Tuning a nanobody against a head decoration protein

The target was a head decoration protein from Cytophagales, possibly a single domain of the full protein, and the binder was a nanobody (VHH).

Target sequence: MKLLTNNNGEIEEVAPITQSTGASDASKAVQTDASGKLDASLLPTGIGADVVAIQASEALAAGDLVNIYNNAGIPSVRKAIATGPGTKAHGYVIAGVASGALANVYFDDSNNQVSGLTAGEQFLSATQAGKTTGAAPTAAGQIVQKVGVATSATTLHVNVGPAIKLA

Starting nanobody: QVQLVESGGGLVQPGGSLRLSCAASGSFRRILSTGWYRQAPGEQRESVASMFINGIILYADSVKGRFTISRDNAKNTVALQMNSLKPEDTAVYYCHATILDSLEYEQYWGQGTQVTVSS

Co-folded model of the target and the binder:
């Protein structure tokens, strides 16, 4: 698609952008992408969601549930796992993050970066870091933590609950 | 733009208490996280206490049980109650916040307030 624009008195054809690379794309017309949606790069960071940038202390995969902790003076985020209260879930990430890089941590919303879920209540897994399970953990020392509701095999509506340590 | 202003630092004897306060002013949509860092001479700045928008609170192990972070959302202030102070708590304390400002994620630091625990 081409549009006509006025550039200092000259009429020019321009193609709208589907993605932004930053300030070099200022004042440009935008169009939907091949899926008929606006690309996330065209939106300000954090629009519509509570999100906090926190350094990852390990590599994270898209969709991982994460634990926020004080890592020897550095606020950090790691995969959550139901092996104890200190690693309970606080939120999730929607993109892979290298160790040492800043992770955008989300707290309440739909996590569509998951797969293989059975619809219904989901608990933090005690065996797979960053993942959920439909059956609560049962071993002493582990935690039971509801983390949300799977609305499909690929979507988890995240709403993390309190962690209950098993005796 | 946002400004963070600390107050409440000073000189205190070991075992004593201080209360630090940090006021946020300026135009912003909301505070996503806030907290206190400290830096002693020759050392790296370390997080002492952090509070996130969802209510999560973190403390450094060295201050757990002695320090308490709290906030007053009506006044946009965050406080650090420091009890049972030790000489090793001597440092410049900095207020830090992560703020959503006009759809931009930004971090802000206060100018710092000196806390000295004399032995």
């Amino acid at each position: 698609m081409k549009l006509l624009t006025n550039n200092n008195g000259e009429i020019e054809e321009v193609a709208p952008i589907t993605q932004s690379t930053g300030a070099s794309d200022a004042s440009k017309a935008v169009q939907t992408d091949a899926s008929g949606k606006l690309d996330a790069s065209l939106l300000p960071t954090g629009i519509g969601a509570d999100v906090v940038a926190i350094q990852a202390s390990e590599a994270l995969a898209a969709g991982d549930l994460v634990n926020i902790y004080n890592n020897a003076g550095i606020p950090s985020v790691r995969k959550a796992i139901a092996t104890g209260p200190g690693t309970k879930a606080h939120g999730y990430v929607i993109a892979g993050v290298a160790s040492g890089a800043l992770a955008n941590v989300y707290f309440d919303d739909s996590n569509n970066q998951v797969s293989g879920l059975t619809a219904g209540e989901q608990f933090l897994s005690a065996t797979q870091a960053g993942k959920t399970t439909g059956a609560a953990p049962t071993a002493a020392g582990q935690i039971v933590q509801k983390v949300g509701v799977a609305t499909s095999a690929t979507t988890l509506h995240v709403n993390v609950g309190p962690a209950i340590k098993l005796a | 733009q946002v400004q963070l202003v600390e107050s409440g630092g000073g000189l205190v004897q070991p075992g004593g208490s201080l209360r630090l306060s940090c006021a946020a002013s300026g135009s912003f949509r909301r505070i996503l996280s806030t907290g206190w860092y400290r830096q002693a001479p020759g050392e790296q700045r370390e997080s002492v206490a952090s509070m996130f928008i969802n209510g999560i609170i973190l403390y450094a192990d060295s201050v757990k049980g002695r320090f308490t972070i709290s906030r007053d959302n009506a006044k946009n202030t965050v406080a650090l109650q420091m009890n049972s102070l030790k000489p090793e708590d001597t440092a410049v304390y900095y207020c830090h916040a992560t703020i959503l400002d006009s759809l931009e994620y930004e971090q802000y630091w206060g100018q710092g307030t000196q806390v000295t625990v004399s032995s």

The site combined a flexible-looking, glycine-rich loop leading to Asp50, a strand running from Val51 to Ile54, and a neighboring surface that included Ile68, Tyr69, Asn70, Pro75, His90 and Phe107. The starting nanobody met it mainly through CDR2, with help from CDR1, CDR3 and the framework. Residues are numbered sequentially along each chain, not by an antibody scheme.

All structures and binding effects described here were computed, and none has been checked by experiment. Each trial made one or more swaps in the reference, meaning the best design up to that point.

Trial 1. S33W/Y105F changed the binder's CDR1 and CDR3. Ser33 had only grazed target Val52, while Tyr105 had packed on target Ala53 and hydrogen-bonded to its backbone. The variant ran level with the reference in silico and was not kept. The pose shifted, with Trp33 resting on target Pro75 and Phe105 on target Val51. New packing may have offset the lost hydrogen bond.

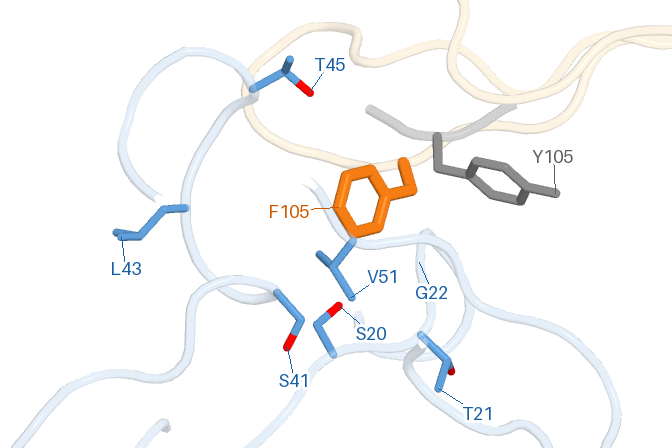
Y105F near target Leu43, Thr45 and Val51, with the old side chain in gray, the new one in orange and target residues in blue. The close-ups each come from a single predicted structure, whose polar contacts are dashed; only those that persist from model to model count as bonds in the text.

Trial 2. L58F replaced a CDR2 leucine that had packed against target Ile68, Tyr69 and Asn70. It underperformed in silico by a wide margin and was dropped. The variant could not be placed reliably on the target, so there were no new contacts to read. A rigid aromatic ring may have been too bulky for the space the leucine filled.

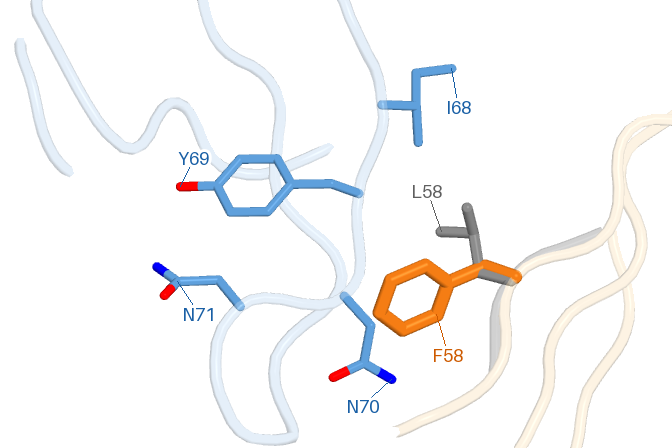
L58F, laid onto the earlier design's pose, with target Ile68, Tyr69, Asn70 and Asn71.

Trial 3. L103D put an acid in CDR3, where the leucine had made only slight contact with target Ile47. The reference stayed, as the swap underperformed in silico. Asp103 lay at the edge of target Asp39. Bringing like charges together, and giving up a nonpolar side chain, could both have counted against it.

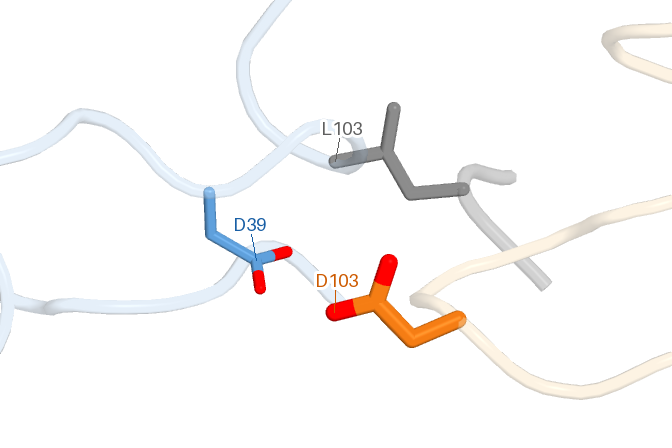
L103D beside target Asp39, with the old binder laid onto the new pose.

Trial 4. F52L shrank the CDR2 residue that had sat on target Val52, Ile54 and Ile68. In silico it underperformed heavily, and Phe52 was retained. No trustworthy binding pose emerged. Those target side chains formed a hydrophobic patch, and leucine, although also nonpolar, probably could not cover it as the broad ring did.

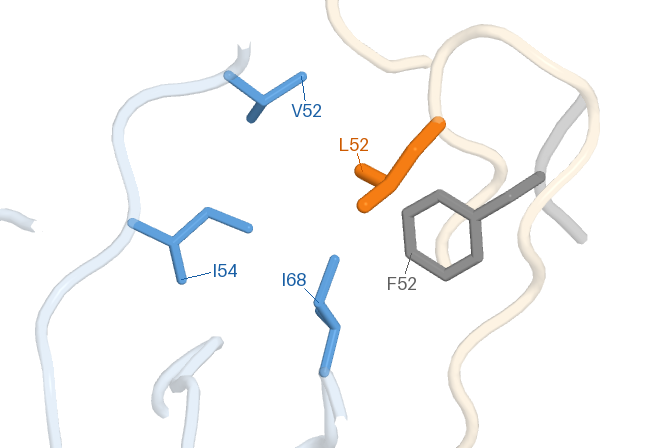
L52 in the F52L swap, shown with target Val52, Ile54 and Ile68.

Trial 5. L58N exchanged the binder's leucine on target Ile68, Tyr69 and Asn70 for a polar residue of similar size. This variant greatly underperformed the reference in silico and was discarded. Its placement on the target was too uncertain to interpret. Together with L58F, the result suggested that the position needed both the nonpolar character and the shape of leucine.

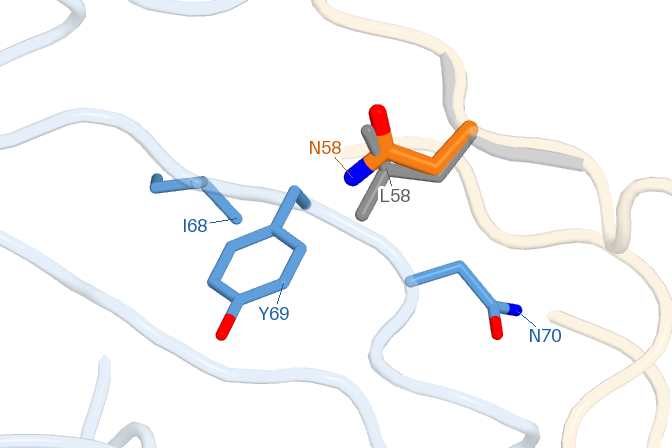
L58N, laid onto the earlier design's pose, with target Ile68, Tyr69 and Asn70.

Trial 6. R30G/Y59F altered a CDR1 arginine that had formed a salt bridge with target Asp50 and a CDR2 tyrosine that had brushed target Asn70. The pair underperformed in silico and was not carried forward. Gly30 only skimmed target Thr45, Phe59 stayed at the fringe of Asn70, and binder Ile56 picked up packing on target Phe107. Losing the salt bridge was the likeliest cost, though the two swaps were not separated.

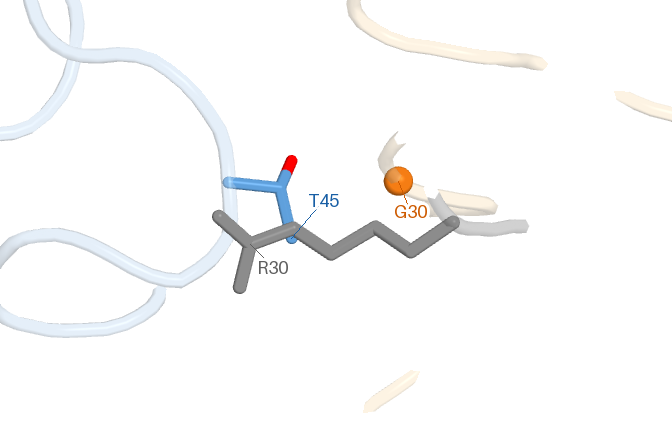
R30G near target Thr45, with the old binder laid onto the new pose.

Trial 7. I53R placed a positive charge in CDR2, where the isoleucine had packed on target Asp50. It underperformed in silico, leaving the reference unchanged. Arg53 kept the packing and added a salt bridge to Asp50, so the contacts alone did not explain the result. Perhaps the branched isoleucine supported the loop better, or the cost of partly burying a charge outweighed the pairing.

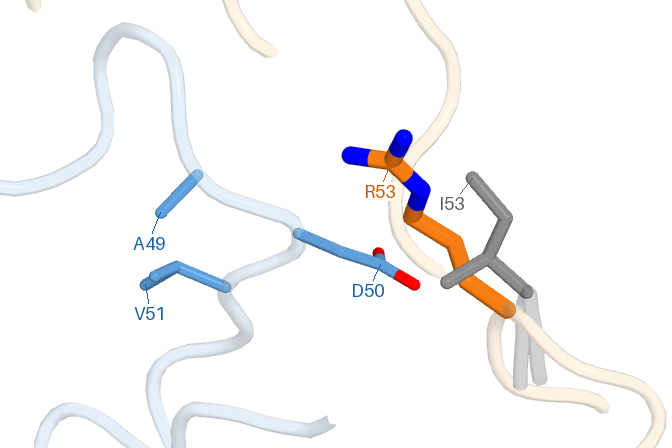
I53R with target Ala49, Asp50 and Val51.

Trial 8. Y59K changed the CDR2 tyrosine at the margin of target Asn70. The variant underperformed in silico and was set aside. Lys59 made similarly faint contact, and binder Arg29 gained a hydrogen bond to the backbone of target Ala40, but binder Leu58 lost its packing on Asn70. Tyr59 may have helped to position its neighbor, which could also have mattered in trial 6.

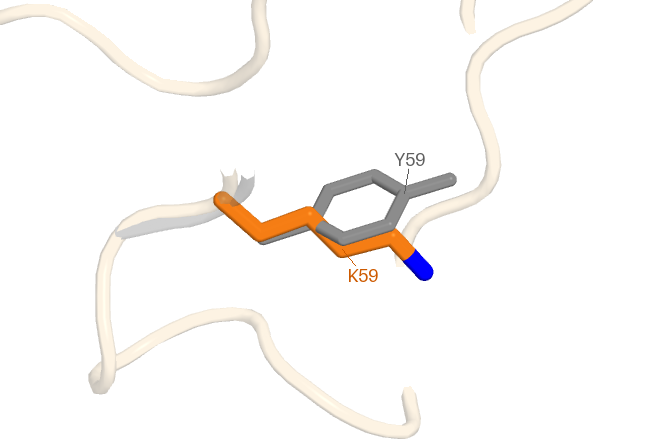
Y59K, with the old binder laid onto the new pose and no target residue close enough to be drawn.

Trial 9. T98Q/D101L changed two CDR3 residues, neither of which had held a steady contact with the target. The combination outperformed in silico and became the reference. Gln98 packed on target Ala53 and hydrogen-bonded to its backbone, while binder Tyr105 gained a hydrogen bond to target Asn104. Leu101 still had no consistent partner. Glutamine's longer reach to the strand was a plausible explanation, but removing an acid near an acidic site could also have helped, and neither swap was tried alone.

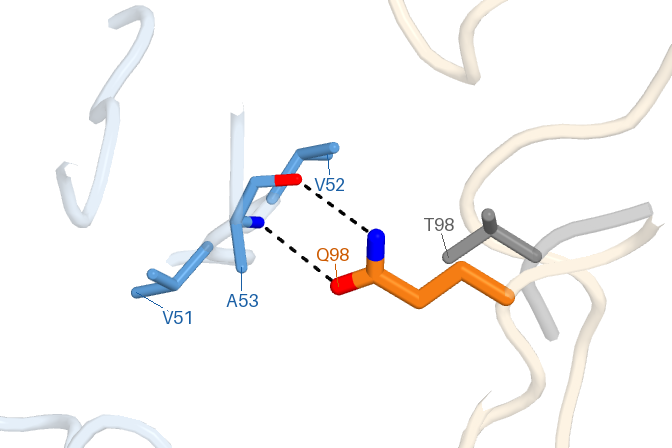
T98Q with target Val51, Val52 and Ala53.

Trial 10. S102N/Y105P also lay in CDR3. Ser102 had lacked a stable contact, and Tyr105 had packed on target Ala53 and hydrogen-bonded to target Asn104. In silico the variant roughly matched the reference, which stayed in place. Asn102 grazed target Ala40 and Pro105 packed on target Val51. Binder Arg29 and Arg30 gained hydrogen bonds to the backbones of target Ala40 and Gly48, respectively, and binder Ile53 reached target Phe107. Gains and losses apparently balanced, hinting again that Tyr105 was replaceable.

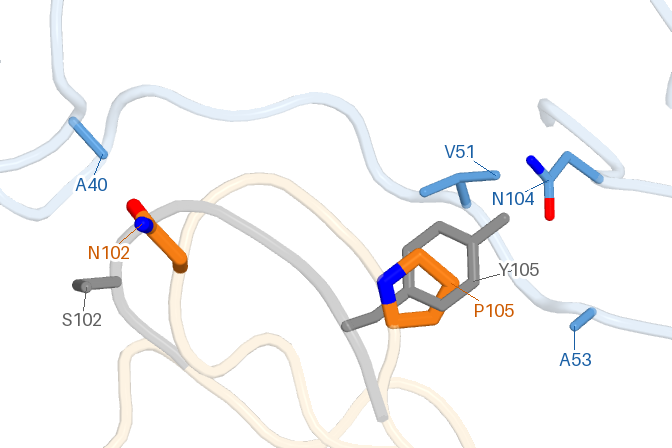
Y105P and S102N with target Ala40, Val51, Ala53 and Asn104, the old binder laid onto the new pose.

Trial 11. R29F replaced a CDR1 arginine that had no lasting contact with the target. It outperformed the reference in silico and was adopted. Phe29 itself only brushed target Thr45, but the pose moved. Binder Arg30 hydrogen-bonded to the backbone of target Gly48, Leu100 packed on that glycine, and Ile53 packed on target Phe107, while Tyr105 let go of target Ala53 and Asn104. The benefit seemed indirect, coming from a closer seat against the glycine-rich loop.

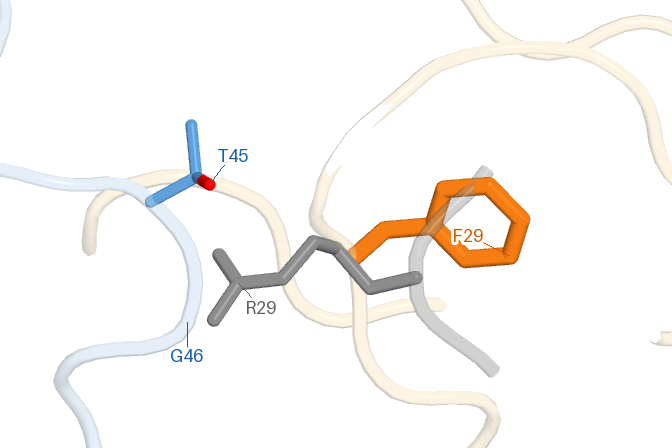
R29F near target Thr45 and Gly46.

Trial 12. L100R changed the CDR3 leucine that had lain against target Gly46 and Gly48. The swap made no clear difference in silico and was not kept. Arg100 packed on Gly48, hydrogen-bonded to the backbones of Gly48 and target Ala49, and formed a salt bridge with target Asp50. However, binder Arg30 lost its hydrogen bond to Gly48, and binder Leu103 came off target Ile47. The new arginine appeared to trade existing contacts for its own.

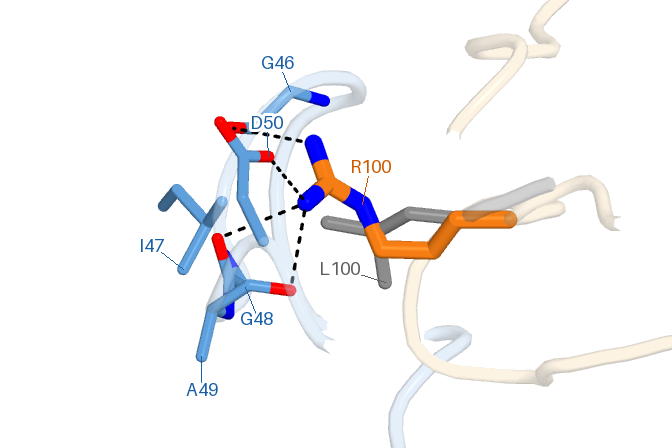
L100R along the target loop from Gly46 to Asp50.

Trial 13. L32K introduced a lysine in CDR1, where the leucine had packed on target Asp50. It underperformed in silico, so Leu32 remained. Lys32 formed no salt bridge and only skirted target Ala49, Val51 and Val52. In the shifted pose, binder Tyr105 returned to target Ala53, but Arg30 and Leu100 lost their hold on target Gly48, and Ile53 left target Phe107. The lysine probably unsettled the arrangement gained with R29F.

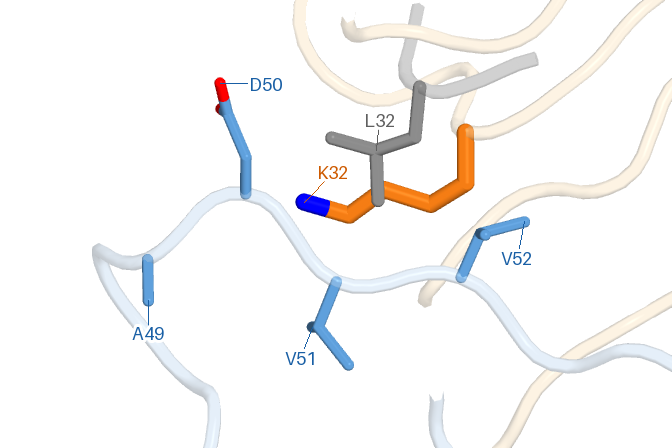
L32K with target Ala49, Asp50, Val51 and Val52.

Trial 14. N54R lengthened a CDR2 residue that had packed on target Phe107. The variant outperformed in silico and took over as the reference. Arg54 kept that contact, packed on target Asp50, and formed salt bridges with Asp50 and target Asp108. Binder Ile53 gained packing on target Val52, while Leu32 lost its packing on Asp50. Arginine likely suited this spot because its long chain could lie against the ring while its charged tip reached both acids.

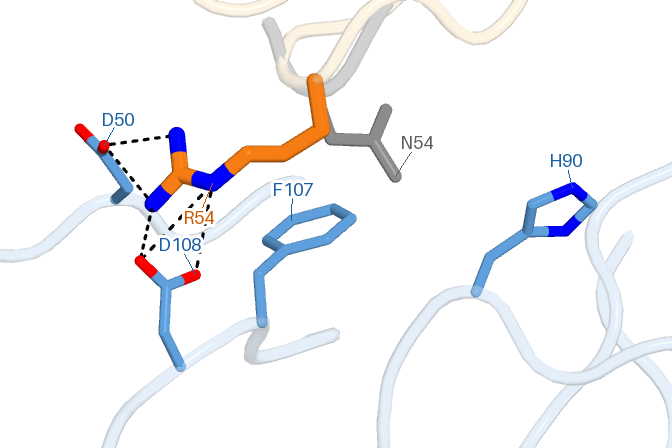
N54R with target Asp50, His90, Phe107 and Asp108.

Trial 15. F52M/L100R changed the CDR2 ring on target Val52, Ile54 and Ile68, along with the CDR3 leucine on target Gly46 and Gly48. The pair underperformed in silico and was dropped. Met52 held Ile54 and Ile68 but lost Val52, and Arg100 bonded to the backbone of target Gly48 and Ala49 and paired with target Asp50. Binder Leu32 and Leu103 gained packing on target Asp50 and Ala40, respectively, but Arg30 lost its hydrogen bonds to Gly46 and Gly48, and Leu58 slipped off target Asn70. Since L100R alone had been neutral, the missing ring was the stronger suspect, although Arg100 now also shared Asp50 with Arg54.

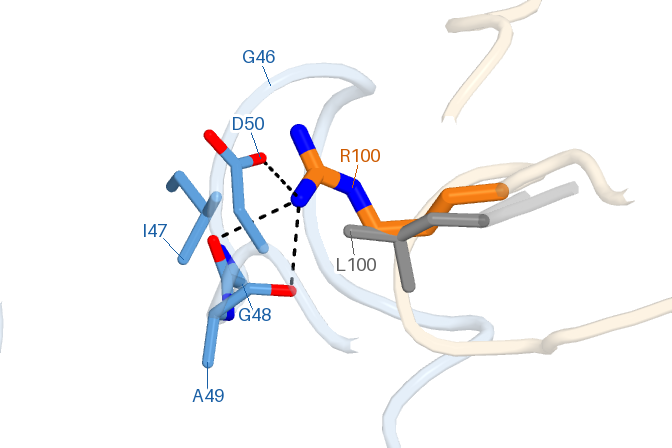
L100R with target Gly46, Ile47, Gly48, Ala49 and Asp50.

The best design came from trial 14 and carried R29F/N54R/T98Q/D101L. It far outperformed the starting nanobody in silico, and its interface was predicted with confidence.

Final nanobody: QVQLVESGGGLVQPGGSLRLSCAASGSFFRILSTGWYRQAPGEQRESVASMFIRGIILYADSVKGRFTISRDNAKNTVALQMNSLKPEDTAVYYCHAQILLSLEYEQYWGQGTQVTVSS

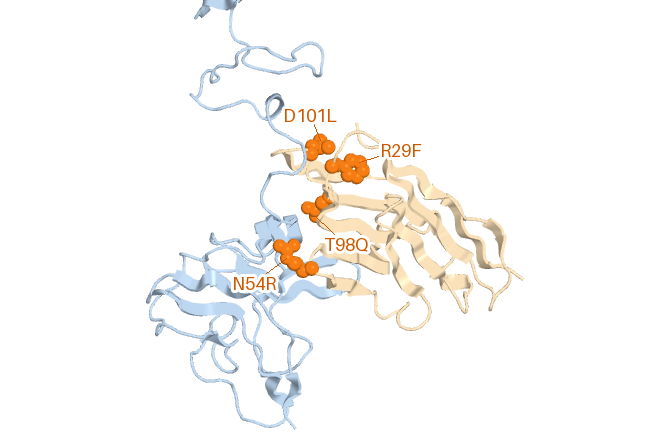
The final complex, with the target in pale blue, the binder in pale orange and the side chains that differ from the start as orange spheres.

For this target, the predictions favored a closely fitted hydrophobic core in the binder's CDR2: an aromatic Phe52 over target Val52, Ile54 and Ile68, and Leu58 against target Ile68, Tyr69 and Asn70. Binder Ile53 and Ile56 extended that packing to target Phe107. Framework Tyr37 and Ser47, never varied, sat on target Pro75, with Ser47 also bonding to the backbone at target Asn70 and Gly73.

Around the core, the models favored arginine at binder positions 30 and 54, both pairing with target Asp50 and the latter also with Asp108. They preferred phenylalanine to arginine at 29, and accepted Gln98 and Leu101 as a pair, with the glutamine reaching the backbone of target Ala53. The target loop from Leu43 to Ala49 was met by backbone hydrogen bonds and by nonpolar side chains such as binder Phe28, Leu100 and Leu103.

The predictions argued against a smaller side chain at binder position 52, a bulkier or polar one at 58, lysine at 59 and an acid at 103. They also argued against adding positive charge simply because target Asp50 was nearby: it helped at 54, brought no gain at 100, and hurt at 32 and 53.